# Shaping a minibinder for a bacterial RNase H domain

The starting design is a 76-residue minibinder that rests its second and third helices against a mostly helical face of a bacterial RNase H type-1 domain-containing protein.

Target: MANLDKLILYTDGASLGNPGRAGIGIIIYNQNRDVIRRMTEFIGINTNNVAEYMALIYALQEALYLKAKELSCFLDSELVVKQLEGSYKVKDSKLKPLYYQIKHLENFFQKVSFSYISRDRNKEADKLAKEAAKKKRG

Starting design: MSEEEREEEEELKAEIYGDLEKPSDVLIELFKEKVSEALSSESLSEEKKAAKIKFLAKMFGLSYENVEKLMKRAKQ

Co-folded model of the target and the binder:
């Protein structure tokens, strides 16, 4: 049986315009690289950065539901990774509450890391996010 | 922690956790959606629905008292 204590999360947010129709894509793996979850959601009219943050919020909430203890999160937005690492301040009023929500969710886990990856290494999450942005919920 | 950092942290907490009349619209809509999903479940007892809503409140950093106030306003 796969151990779910340590999960690997790939997330992406996409919008068709900035702001525009926005979607999120999430893939969650265990340490053996088994896919545990593939998730998508249309999140209305939002900017790219709001979508990136919302993708992480959805992913962290699912990881908490799975009772994970340690998370390795991979994003293709260097700006967002640097904001979450504390290297850049979050001054945007729409992003601040999302940033704080992510910091709140981190407290449920023993360890959470955020790492930048190129878009070529995040293709599945990107595809899921773009597909969600093109569809209405329901 | 510097005085500026403490003041910025307190302002952010007030926006998210202190007064629900000013929380993020995106987070409020997500919370309401998840509460609605829990309440509409046909397979959960009322006790289990309350427990799930209490867990959702914890995930969002809301007290259960604040959740009840928010749900009252949504019904009005």
């Amino acid at each position: 049986m796969a151990n779910l204590d340590k999960l690997i999360l790939y997330t992406d947010g996409a919008s068709l315009g900035n702001p525009g129709r926005a979607g999120i894509g999430i893939i969650i793996y265990n340490q053996n690289r088994d896919v545990i979850r593939r998730m998508t959601e249309f999140i209305g009219i939002n900017t790219n950065n709001v979508a990136e943050y919302m993708a992480l919020i959805y992913a962290l909430q699912e990881a908490l539901y799975l009772k994970a203890k340690e998370l390795s999160c991979f994003l293709d937005s260097e700006l967002v990774v640097k904001q979450l690492e504390g290297s850049y301040k979050v001054k945007d009023s729409k992003l601040k509450p999302l940033y704080y929500q992510i910091k709140h969710l981190e407290n449920f886990f023993q360890k959470v890391s955020f790492s930048y990856i190129s878009r070529d290494r995040n293709k599945e999450a990107d595809k899921l996010a773009k597909e969600a942005a093109k569809k209405k919920r329901g | 922690m510097s005085e500026e950092e403490r003041e910025e942290e307190e302002e952010l907490k007030a926006e998210i956790y202190g007064d629900l009349e000013k929380p993020s619209d995106v987070l409020i809509e997500l919370f309401k959606e998840k509460v609605s999903e829990a309440l509409s479940s046909e397979s959960l007892s009322e006790e289990k629905k309350a427990a799930k809503i209490k867990f959702l409140a914890k995930m969002f950093g809301l007290s259960y008292e604040n959740v009840e106030k928010l749900m009252k306003r949504a019904k009005q």

In binder helix 2, Ser24, Val26, Leu27 and Leu30 cover the target's Pro97, Leu98, Gln101, Met54 and Tyr58, while Glu33 lies near the target's like-charged Glu41. In helix 3, Phe55, Lys58 and Met59 meet the target's Leu64, Phe108 and Gln61. The binder's loop residues Ile16 and Tyr17 reach the target's Tyr100 and His104.

All structures and binding changes here are computed, and none is confirmed by measurement. Every swap is made in the binder, and each design is built on and compared with the running best.

## Helices 2 and 3 on the helical face

Problem: What do Lys58 to Tyr and Met59 to Val do in helix 3?

Solution: The predicted effect is strongly negative, and both are dropped. Originally, Lys58 lies against the target's Phe108 and Met59 against its Gln61 and Leu64, and both backbones hydrogen-bond to its His104. The variant has no reliable pose. Short, branched valine may lack methionine's reach, but neither swap is isolated.

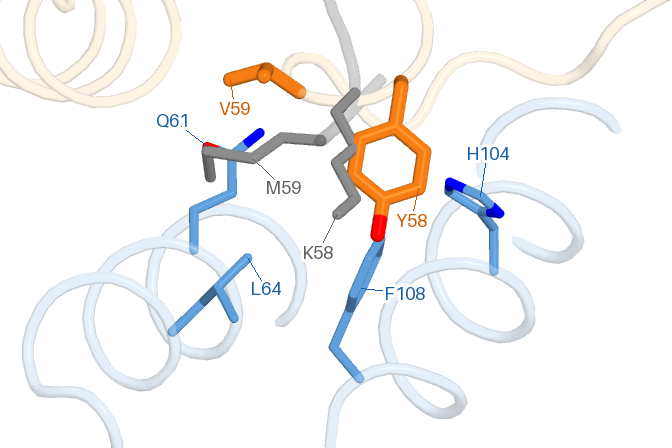
Met59 to Val and Lys58 to Tyr by the target's Gln61, Leu64, His104 and Phe108, with old side chains gray, new ones orange and target residues blue. Here and below, any dashes link polar atoms that lie close in one sampled model; a bond that most other predictions lack is treated as absent in the text.

Problem: How does helix 2 take Lys22 to Glu and Val26 to Leu?

Solution: This design is predicted to bind better and becomes the running best. Leu26 keeps valine's contact with the target's Met54, and Glu22 grazes its Lys96 and Pro97, where lysine had no steady partner. A larger hydrophobe and an acid near a target lysine could both help.

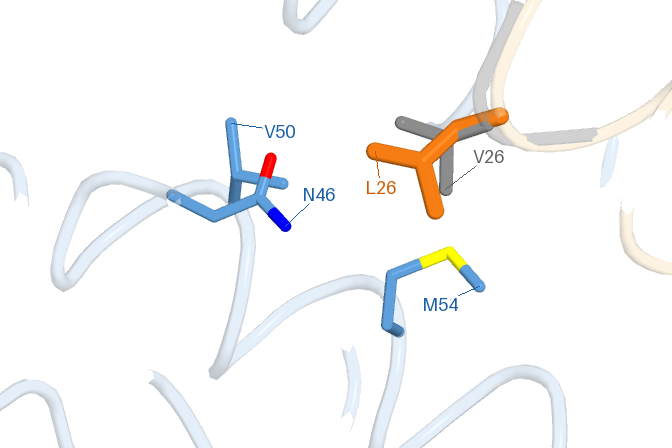
Val26 to Leu near the target's Asn46, Val50 and Met54.

Problem: What follows from Glu21 to Ala, Glu33 to Lys and Phe60 to Leu?

Solution: By the model, binding is far less likely, so none is kept. In the running best, Glu21 leans on the target's Tyr100, Phe60 leans on its Gln61, and Glu33 sits near its Glu41. Shrinking the first two may cost packing, but the variant cannot be placed well enough to tell.

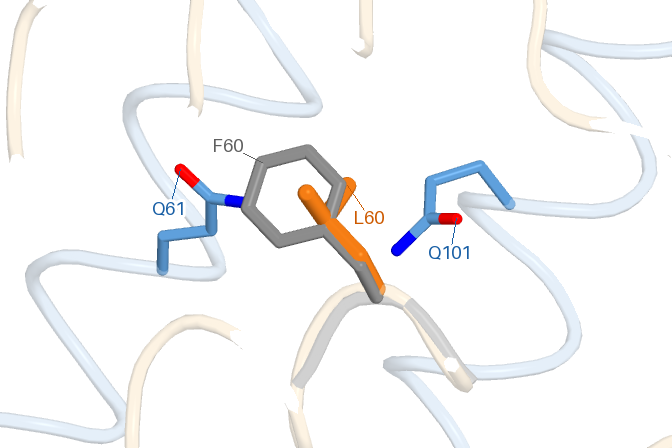
Phe60 to Leu beside the target's Gln61 and Gln101.

Problem: How do Ser24 to Val in helix 2 and Phe55 to Leu in helix 3 fare?

Solution: They are expected to reduce affinity and are left behind. Ser24 rests on the target's Pro97, and Phe55 on its Tyr65. One swap adds bulk and the other removes a ring, but the new pose is too uncertain to show which matters.

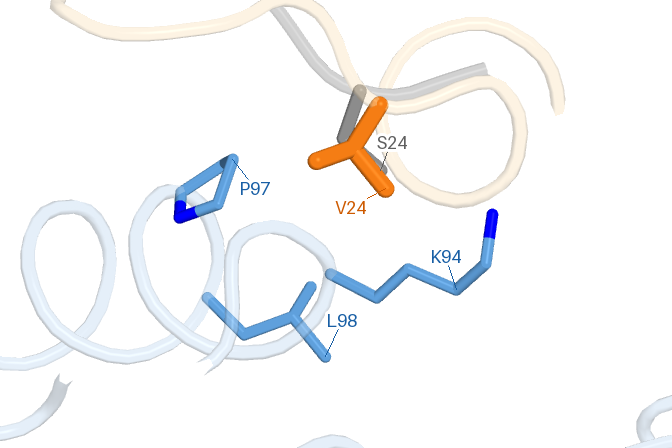
Ser24 to Val near the target's Lys94, Pro97 and Leu98.

Problem: What about Pro23 to Glu with Phe60 to Trp?

Solution: The pair is predicted to bind worse and is discarded. Pro23 only brushes the target's Pro97, while Phe60 lies against its Gln61. Tryptophan might crowd that spot, though no dependable pose supports the idea.

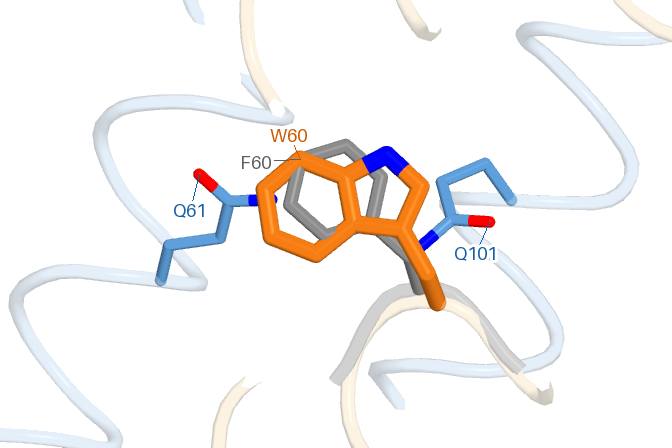
Phe60 to Trp beside the target's Gln61 and Gln101.

Problem: What comes of Glu21 to Gln, Leu26 to Tyr and Phe55 to Tyr?

Solution: Predicted affinity falls sharply, and the running best stands. The old side chains touch the target's Tyr100, Met54 and Tyr65, respectively, and the variant's contacts are unresolved. The swaps remove a charge and add hydroxyls, which can be costly to bury.

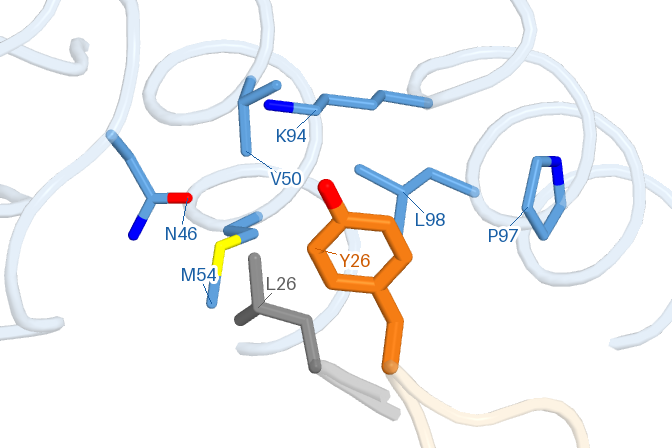
Leu26 to Tyr among the target's Val50, Met54, Pro97 and Leu98.

Problem: How does the binder respond to Ser24 to Pro and Phe60 to Gln?

Solution: The model finds it less likely to bind, so neither stays. Proline restricts the backbone beside the target's Pro97, and glutamine replaces the ring against its Gln61. Either could unsettle the fit, and no clear pose emerges.

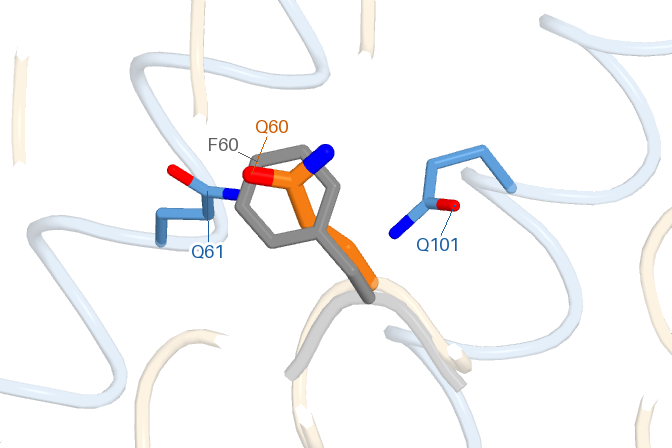
Phe60 to Gln near the target's Gln61 and Gln101.

## Helix 2 and the contacts beside it

Problem: What does Pro23 to Gly do alone?

Solution: Predicted binding is essentially unchanged, and proline stays. Both residues just skim the target's Pro97, suggesting that the binder's proline ring adds little.

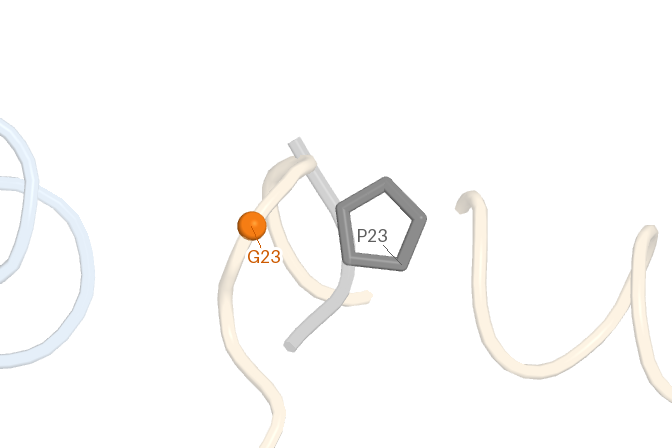
Pro23 to Gly, with the old binder laid onto the new pose and no target residue close enough to draw.

Problem: What is the effect of Glu22 to Asn and Leu30 to Ile?

Solution: The predicted effect is negative, and both are rejected. Asn22 still grazes the target's Pro97 but no longer its Lys96, while Ile30 meets its Tyr58 as leucine does. The binder's Leu20 and Leu27 gain packing, so the cost may lie in the lost charge or in isoleucine's poorer fit to a helix.

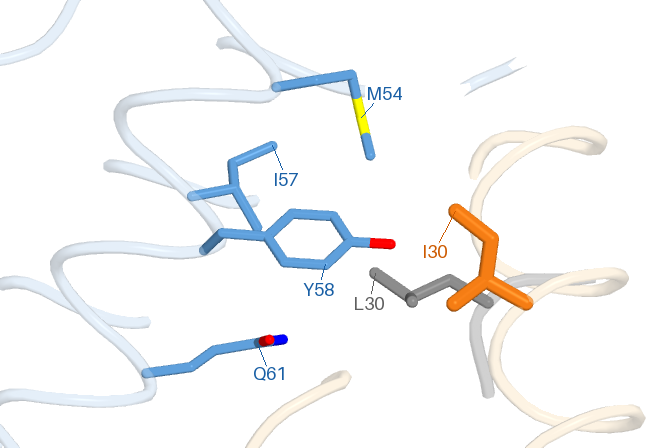
Leu30 to Ile by the target's Met54, Ile57, Tyr58 and Gln61.

Problem: How do Glu33 to Arg and Met59 to Ser work together?

Solution: This design is expected to reduce affinity and is not kept. Arg33 turns repulsion into a salt bridge with the target's Glu41 and hydrogen-bonds to its Phe42 backbone, although the binder's Glu37 now approaches that same acid. Ser59 keeps the backbone bonds but trades packing on the target's Gln61, Leu64 and Tyr65 for a hydrogen bond to Gln61. Lost hydrophobic contact plausibly outweighs the gains.

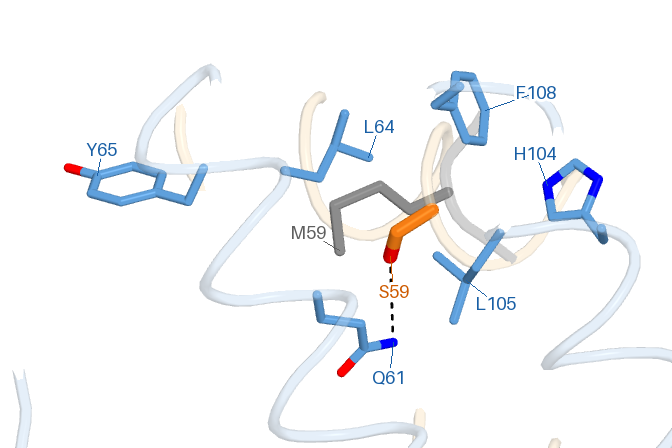
Met59 to Ser amid the target's Gln61, Leu64, Tyr65 and His104.

Problem: What happens with Glu21 to Ile and Lys58 to Arg?

Solution: The design is predicted to bind much worse, and both swaps go. Glu21 touches the target's Tyr100 and Lys58 its Phe108, but the variant finds no trustworthy placement. Arginine preserves one charge and isoleucine removes the other, which may point to position 21 without isolating it.

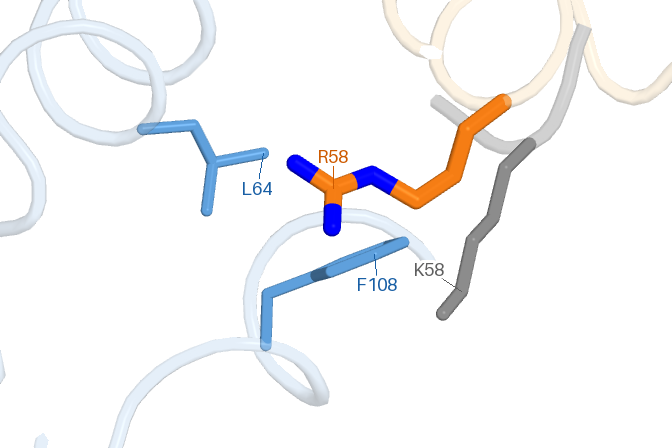
Lys58 to Arg near the target's Leu64 and Phe108, with the variant laid onto the earlier design's pose.

Problem: What does Ser24 to Val do by itself?

Solution: It makes binding less likely, by the model, so serine remains. Valine still rests on the target's Pro97, and the binder's Pro23 gains packing on the target's Lys94 and Leu98. These contacts do not explain the decline.

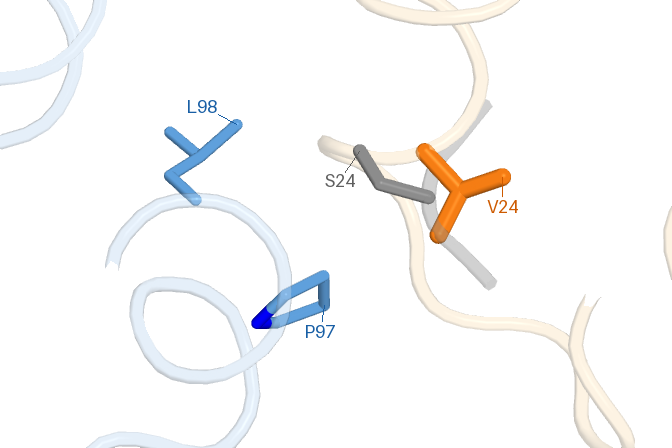
Ser24 to Val beside the target's Pro97 and Leu98.

## The loops and the rim

Problem: What do Leu20 to Glu, Pro23 to Gly and Glu33 to Lys bring?

Solution: They are expected to enhance affinity, and all enter the running best. Glu20 meets the target's Lys96 and Pro97, where leucine had no lasting contact. Gly23 lightly touches the target's Ser93, Lys94, Pro97 and Leu98, and the binder's Glu22 settles against Lys94. Lys33 replaces repulsion with a salt bridge to the target's Glu41. Better charge matching is a likely reason, though the credit cannot be divided.

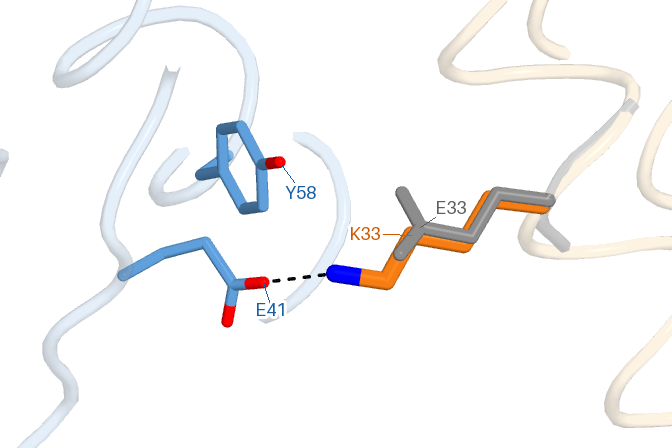
Glu33 to Lys near the target's Glu41 and Tyr58.

Problem: How do Glu11 to Arg in helix 1 and Tyr17 to Pro in the following loop fare?

Solution: The predicted effect is positive, and both carry forward. Neither residue at position 11 holds a target contact. Tyr17 has no steady partner by now, whereas Pro17 lies against the target's Tyr100. The binder's Glu21 also gains packing on the target's Ser93 and a salt bridge to its Lys96, perhaps because proline reshapes the loop.

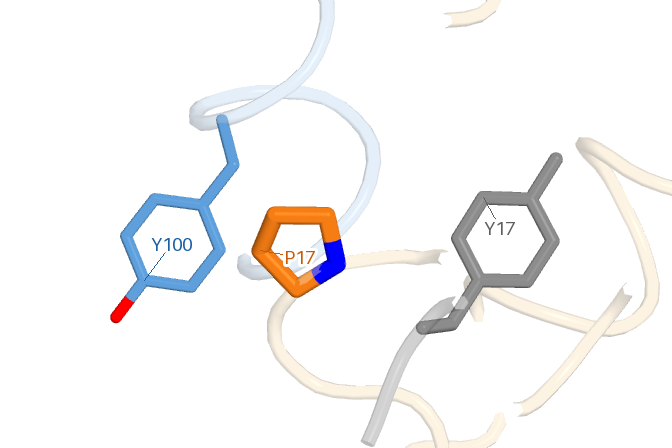
Tyr17 to Pro by the target's Tyr100, with the old binder laid onto the new pose.

Problem: What about Phe60 to Ser and Gly61 to His, where helix 3 meets a loop?

Solution: Binding is predicted to worsen, and neither is retained. Ser60 hardly reaches the target's Gln61, which the ring covered. The binder's His61 rests on the target's His104 but loses glycine's backbone hydrogen bond to it. Glu21 also loses its bridge to the target's Lys96, suggesting that the disturbance spreads.

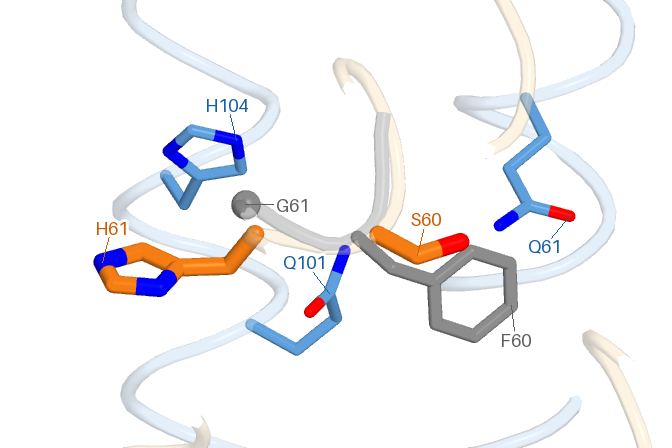
Phe60 to Ser and Gly61 to His by the target's Gln61, Gln101 and His104.

Problem: What results from Ser24 to Val, Ile28 to Ala and Phe55 to Leu?

Solution: The model makes this design less likely to bind, and it is set aside. Val24 and Leu55 keep the target's Pro97 and Tyr65 as partners, and position 28 has none before or after. However, the pose shifts. Glu22 gains a salt bridge to the target's Lys94, while Pro17 leaves its Tyr100 and Glu21 stops packing on its Ser93 and Lys96.

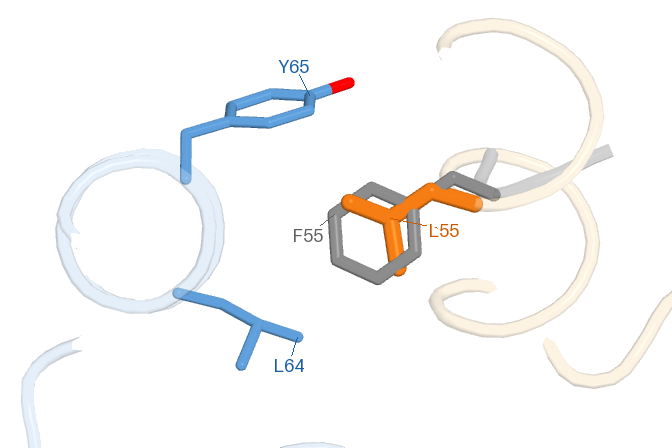
Phe55 to Leu beside the target's Leu64 and Tyr65.

Problem: What does the loop swap Asp19 to Gly do?

Solution: It is expected to enhance affinity and joins the running best. Neither residue steadily touches the target. Elsewhere, Leu26 gains packing on the target's Leu98, and Lys34 loses a hydrogen bond to its Gln61. Glycine's flexibility may help helix 2 settle.

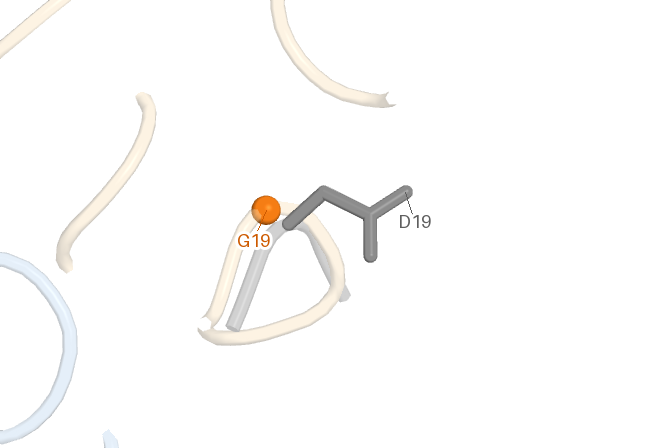
Asp19 to Gly, with no target residue near enough to draw.

## Packing along helices 2 and 3

Problem: How do Ser24 to Val and Phe55 to Leu fare in this background?

Solution: Predicted affinity stays about level, and the running best is unchanged. The target's Pro97 and Tyr65 remain covered, and the binder's Lys52 also reaches Tyr65. The earlier penalty for this pair apparently depends on the surrounding sequence.

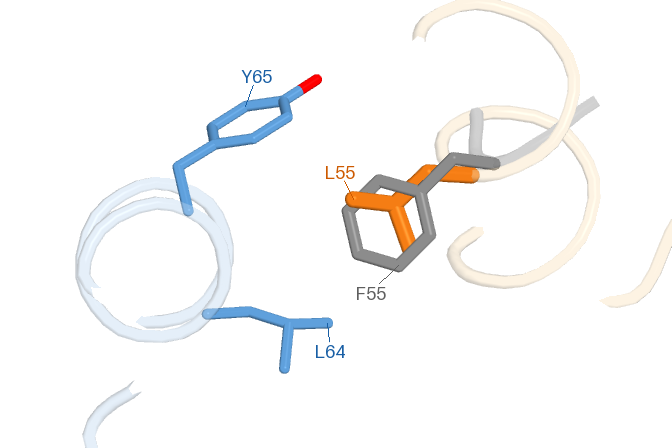
Phe55 to Leu near the target's Leu64 and Tyr65.

Problem: And Ile28 to Ala with Phe55 to Leu?

Solution: The predicted effect is strongly negative, so both are dropped. Leu55 still meets the target's Tyr65, and Ala28, like isoleucine, has no steady target contact. Lys34 and Lys52 gain packing, but Ser24 leaves the target's Pro97 and Leu26 leaves its Leu98. Since the previous design tolerates Leu55, Ile28 may brace helix 2 from within the binder.

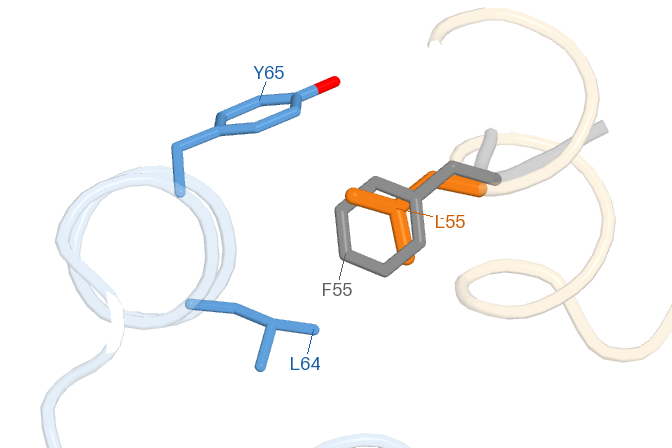
Phe55 to Leu shown with the target's Leu64 and Tyr65.

## The whole interface

The best design overall carries Glu11 to Arg, Tyr17 to Pro, Asp19 to Gly, Leu20 to Glu, Lys22 to Glu, Pro23 to Gly, Val26 to Leu and Glu33 to Lys. It is predicted to bind far better than the start, with a confidently modelled interface.

Final design: MSEEEREEEERLKAEIPGGEEEGSDLLIELFKKKVSEALSSESLSEEKKAAKIKFLAKMFGLSYENVEKLMKRAKQ

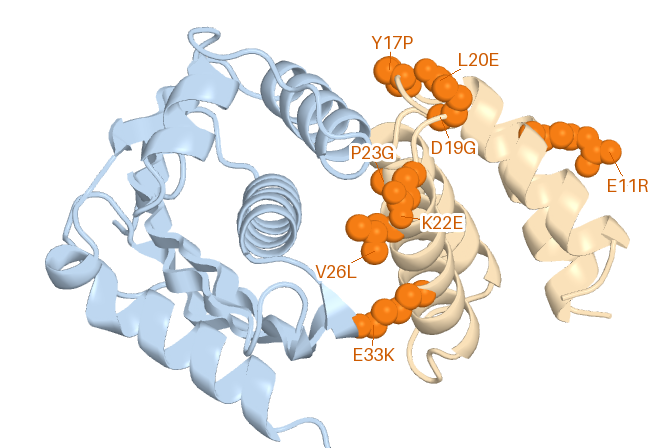
The whole final complex, with the target pale blue, the binder pale orange and side chains that differ from the start as orange spheres.

The predictions favor a hydrophobic center. Binder leucines 26, 27 and 30 cover the target's Pro97, Leu98 and Tyr58. Long, nonpolar Met59 spans its Gln61, Leu64, Tyr65 and Leu105, flanked by the rings of Phe55 and Phe60. Lys58 lies on the target's Phe108, and the backbones of binder residues 58, 59 and Gly61 hydrogen-bond to its His104.

At the rim, they favor opposite charges: binder Glu21 and Glu22 for the target's Lys96 and Lys94, and Lys33 for its Glu41. Glu22 and Gly23 also make backbone hydrogen bonds with the target's Ser93. Pro17 suits the target's Tyr100, small Ser24 suits its Pro97, and glycine suits loop position 19.

The predictions argue against shortening Met59, replacing Phe60 or Gly61, removing the acids at 21 and 22, and trimming Ile28, although each of these warnings comes from swaps made in combination.